Biochemist: This site on a DUF192 domain-containing protein from the Bacteroidota/Chlorobiota group is made of loops, with prolines and other greasy side chains lying among charges and polar backbone. How does a helical minibinder satisfy that mixture?

The target: MKYSIFLVLLVLLTASCQDSSETIPPPSLPEIPFRVDGTLDFLRVGEPILSLDIEIADTDSLRERGMMQRTSFPPESGMLFVFDAQEPRQFWMGNTPLSLDLLFISMDSVVVDIAKRAKPFSDEPIVGGQPAQFVLEVPGGFTDTRGIVEGDRIRWVRN

The starting binder: NEEREALEKEYEKAKEFYELLKDSYEDFEKKYAKRLKERAENPEEATEKDLKEDEAMAERYEYAKLVLAQQETIYLALKEEVAQ

Structural biologist: We can compare variants, each built on the best design so far. All structures and changes in binding are predictions, not measurements.

Biochemist: What about binder leucine 21 to lysine with phenylalanine 28 to tryptophan, in the first helix?

Structural biologist: The pair is predicted to destabilize the complex greatly, leaving no reliable pose. Leu21 rests against target Pro97, Pro120 and Phe121, probably poor surroundings for a charge, though the bulkier Trp28 may contribute.

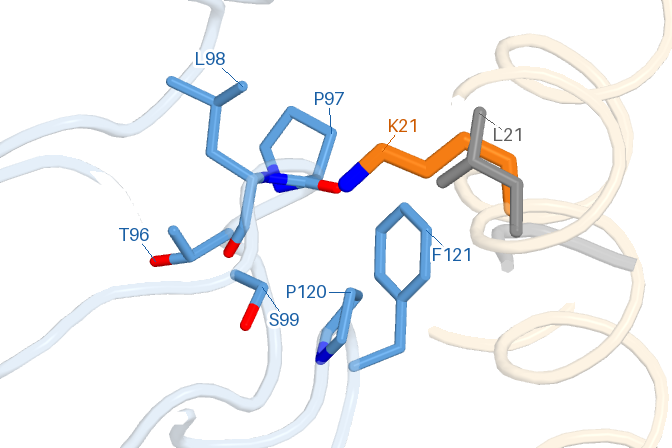
Leucine 21 to lysine on the earlier pose, old side chain gray and new orange, with target residues including Pro97, Pro120 and Phe121 in blue. Throughout, dashed lines are the polar contacts of just the one model drawn; only those that persist from model to model count as bonds in the text.

Biochemist: And phenylalanine 17 to tryptophan, with arginine 60 to asparagine in the second helix?

Structural biologist: That is computed to be favorable, and both carry forward. Trp17 keeps the packing against target Thr71 and Leu98 and adds Pro97, including a backbone hydrogen bond. Asn60 trades arginine's contacts, among them a salt bridge to target Asp123, for hydrogen bonds to the backbone of target Asn95 and Phe121. Loops often leave backbone groups available, so either mutation could help.

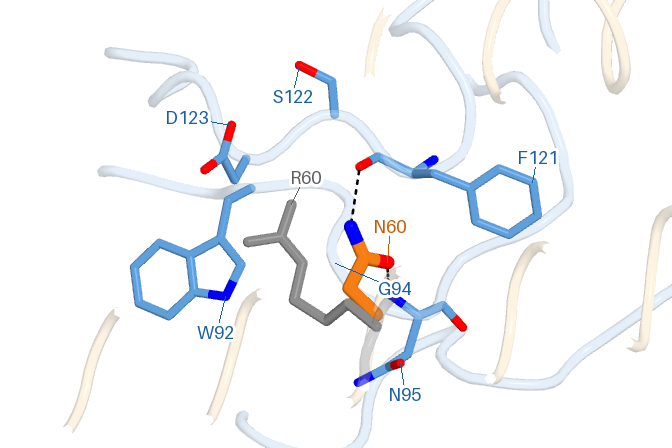
Arginine 60 to asparagine, with target Trp92, Asn95, Phe121 and Asp123.

Biochemist: Leucine 66 to methionine, in the second helix?

Structural biologist: It is computed to be strongly unfavorable. Both side chains touch target Leu29, so the contacts offer little explanation; perhaps branched leucine fits better than flexible methionine.

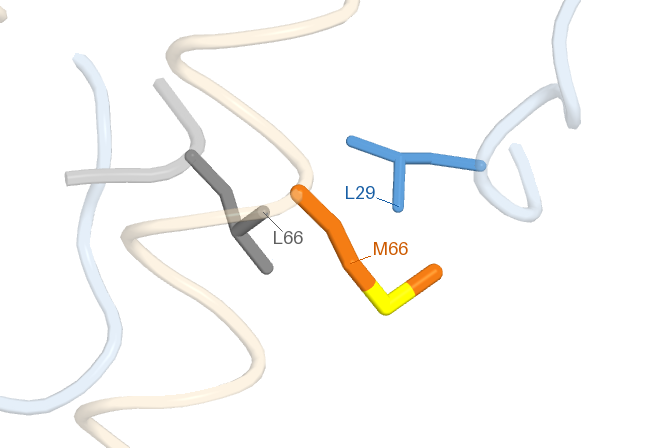
Leucine 66 to methionine beside target Leu29.

Biochemist: Tyrosine 63 to leucine with glutamine 70 to glutamate, along that helix?

Structural biologist: Together they are predicted to destabilize the complex. Leu63 keeps most of the ring's partners but misses target Pro97, and Glu70 only grazes target Leu29. Binder Leu21 and Ser24 lose proline contacts too. A new salt bridge from binder Glu16 to target Arg117 apparently cannot compensate.

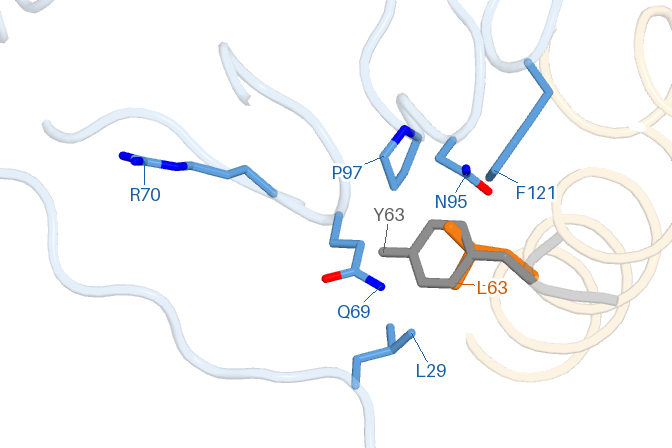
Tyrosine 63 to leucine among target Leu29, Gln69, Asn95, Pro97 and Phe121.

Biochemist: How about aspartate 23 to glutamate plus asparagine 60 to tyrosine?

Structural biologist: This variant is computed to be very unfavorable, with no dependable pose. Asp23 pairs with target Lys119, while Asn60 bonds to the target's backbone. Tyrosine may be too large for that role, but the longer acid is not tested separately.

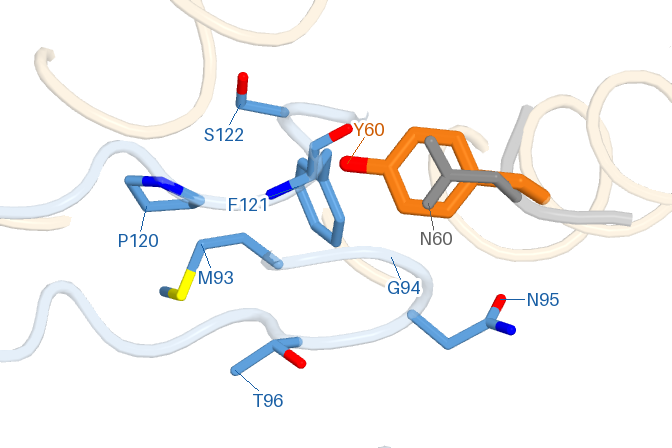
Asparagine 60 to tyrosine on the earlier pose, near target Gly94, Asn95 and Phe121.

Biochemist: Aspartate 27 to tryptophan, in the first helix?

Structural biologist: That is predicted to destabilize the complex severely, and the binder's placement becomes uncertain. Asp27 forms a salt bridge with target Lys119, which a bulky neutral ring cannot replace.

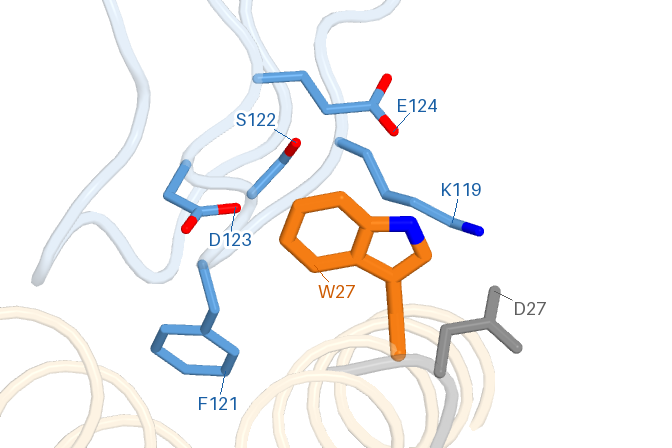
Aspartate 27 to tryptophan on the earlier pose, near target Lys119 and Glu124.

Biochemist: Leucine 20 to proline with serine 24 to alanine?

Structural biologist: The combination is computed to be highly unfavorable, and no convincing pose emerges. Both original residues touch target Pro120. Proline probably distorts the first helix, though losing serine's hydroxyl could also matter.

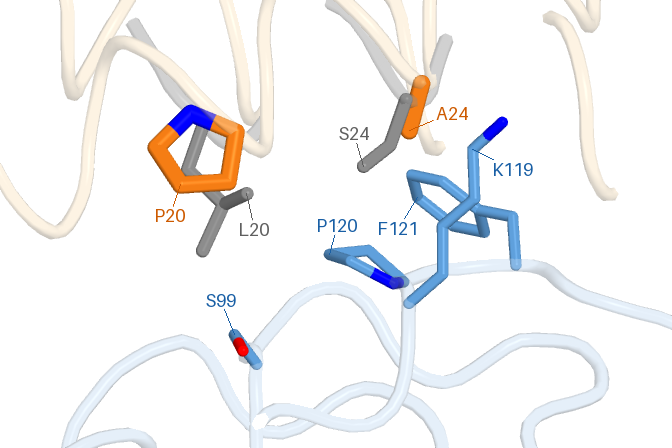
Leucine 20 to proline and serine 24 to alanine, with target Lys119 and Pro120.

Biochemist: Phenylalanine 28 to lysine and glutamine 70 to leucine?

Structural biologist: These are predicted to destabilize the complex sharply. Phe28 lies against target Asp123 and Gln70 against target Leu29. Lysine and leucine sound like suitable partners, but without a trustworthy pose the loss is unexplained.

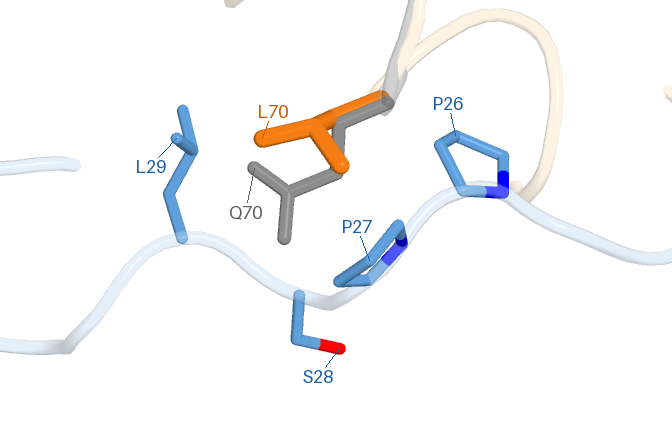
Glutamine 70 to leucine on the earlier pose, near target Pro26, Pro27 and Leu29.

Biochemist: What about phenylalanine 28 to leucine?

Structural biologist: It is computed to be strongly favorable and joins the best design so far. The contacts do not show why: Leu28 leaves target Asp123 and merely brushes target Phe121, while binder Leu21 and Ser24 lose some packing. Possibly a smaller, still nonpolar side chain lets the helix settle better.

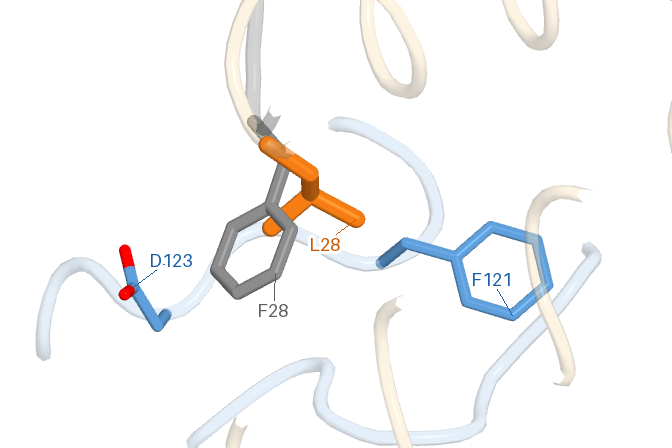
Phenylalanine 28 to leucine, with target Phe121 and Asp123.

Biochemist: Aspartate 27 to glutamate with glutamine 70 to asparagine?

Structural biologist: They are predicted to stabilize the complex, and both are kept. Glu27 preserves the salt bridge to target Lys119 with longer reach. Asn70 meets target Leu29, which Gln70 no longer steadily touches in the Leu28 design. Either could account for the gain.

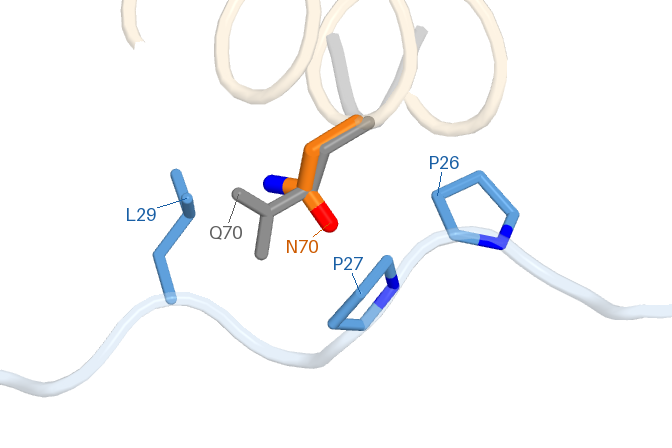
Glutamine 70 to asparagine near target Pro26, Pro27 and Leu29, with the old binder overlaid on the new pose.

Biochemist: Asparagine 60 to histidine and alanine 64 to glutamate?

Structural biologist: That pair is computed to be very unfavorable. The binder sits differently, with His60 against target Arg65 and Glu64 hydrogen-bonded to target Gln69. Asparagine's backbone bonds are gone, as is alanine's contact with target Phe121, a ring unlikely to welcome a carboxylate.

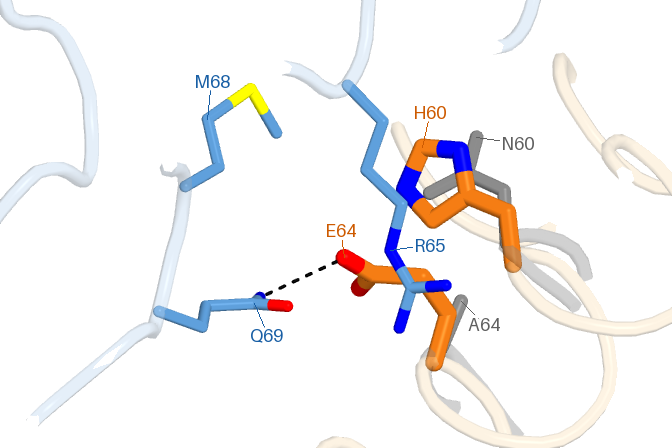
Asparagine 60 to histidine and alanine 64 to glutamate near target Arg65 and Gln69, with the old binder overlaid on the new pose.

Biochemist: Tryptophan 17 to arginine?

Structural biologist: Arginine is predicted to destabilize the complex greatly. It still bonds to the backbone of target Pro97, but the pose shifts and packing against target Thr71, Pro97 and Leu98 disappears. The hydrogen bond seems insufficient without the aromatic surface.

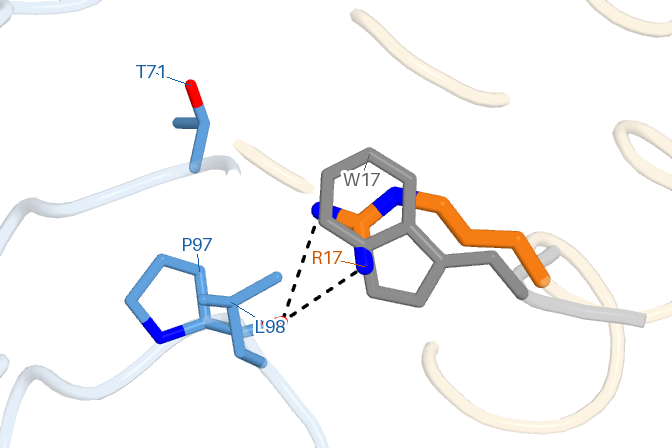
Tryptophan 17 to arginine, with target Thr71, Pro97 and Leu98.

Biochemist: Next door, glutamate 16 to glutamine?

Structural biologist: This is computed to be strongly unfavorable, and the pose moves. Glu16 only skims target Arg117, and Gln16 has no lasting partner. Longer-range charge attraction may matter, but so faint a contact hardly explains the size.

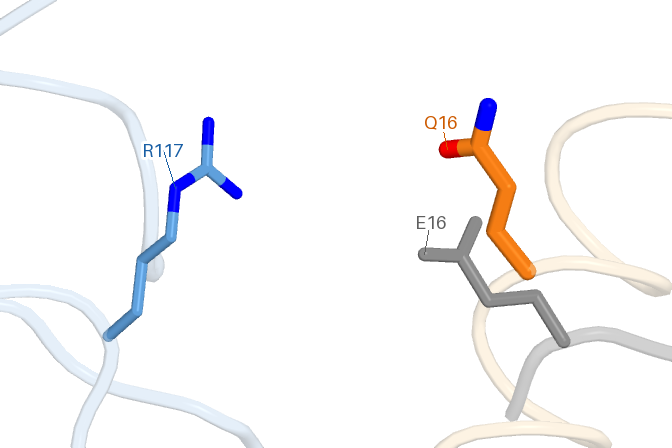
Glutamate 16 to glutamine beside target Arg117.

Biochemist: Leucine 20 to arginine with glutamate 48 to arginine?

Structural biologist: The variant is predicted to destabilize the complex. Leucine's packing against target Pro120 gives way to a positive charge near target Arg117, and the pose shifts. Repulsion is plausible, though position 48, off the interface in the second helix, could act indirectly.

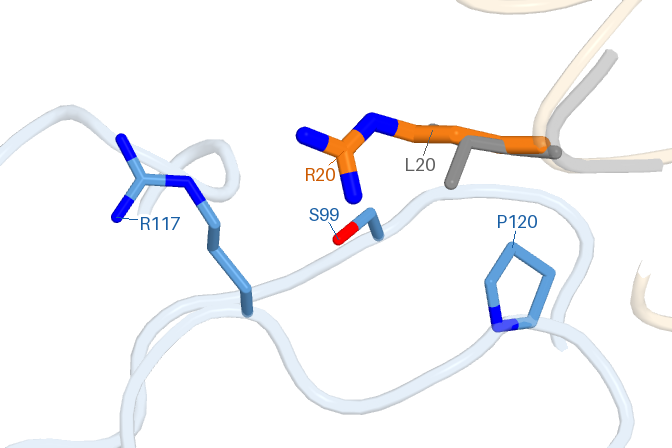
Leucine 20 to arginine, with target Ser99, Arg117 and Pro120.

Biochemist: Glutamate 44 to methionine?

Structural biologist: It is computed to be about neutral and is not kept. In this binder loop, neither side chain steadily reaches the target.

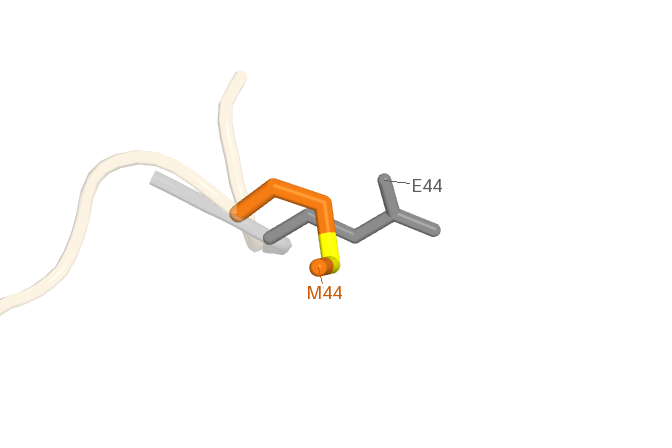
Glutamate 44 to methionine, with the old binder overlaid on the new pose.

Biochemist: Glutamate 55 to lysine, in the second helix?

Structural biologist: Predicted stability is essentially unchanged, so glutamate stays. Neither residue holds a target contact, and new packing between binder Thr73 and target Pro26 brings no evident benefit.

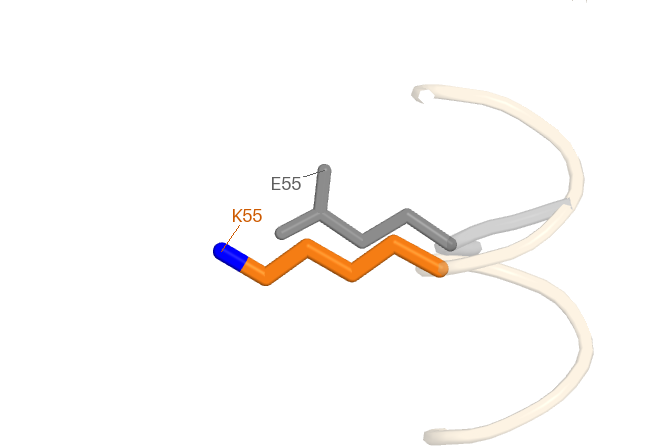
Glutamate 55 to lysine, with no target residue close enough to draw.

Biochemist: Which design comes out best overall?

Structural biologist: The one carrying Trp17, Glu27, Leu28, Asn60 and Asn70, computed to be far more favorable than the start: NEEREALEKEYEKAKEWYELLKDSYEELEKKYAKRLKERAENPEEATEKDLKEDEAMAENYEYAKLVLANQETIYLALKEEVAQ

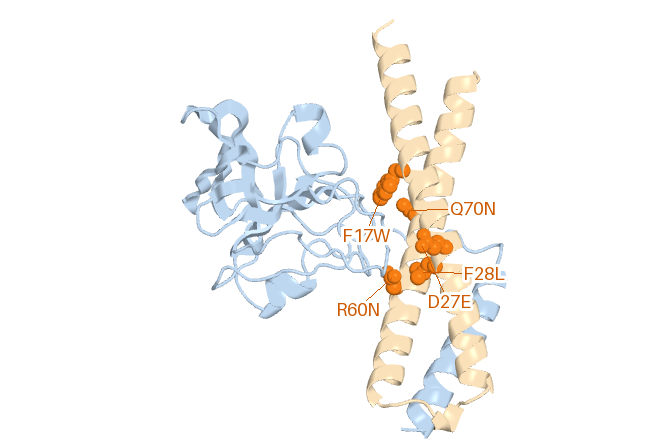
The final complex, target pale blue and binder pale orange, with side chains that differ from the start as orange spheres.

Biochemist: So what does this target want from a binder?

Structural biologist: The predictions favor a nonpolar center: an aromatic at binder position 17 against target Thr71, Pro97 and Leu98, leucines at 20 and 21 over target Pro120, and Tyr63, small Ala64 and Val67 around target Phe121. Binder Leu66, Val67 and Asn70 cover target Leu29.

Around that center, they favor a compact amide at 60 bonding to target backbone, and complementary charges: binder acids at 23 and 27 for target Lys119, another at 16 near target Arg117, and binder Lys31 for target Asp123 and Glu124. At 28, leucine is preferred to phenylalanine.

They argue against arginine at 17, methionine at 66 and removing the acid at 16 or 27. Charges at 20, 21 or 64, rings at 60 and proline at 20 also look worth avoiding, though that evidence comes only from paired mutations.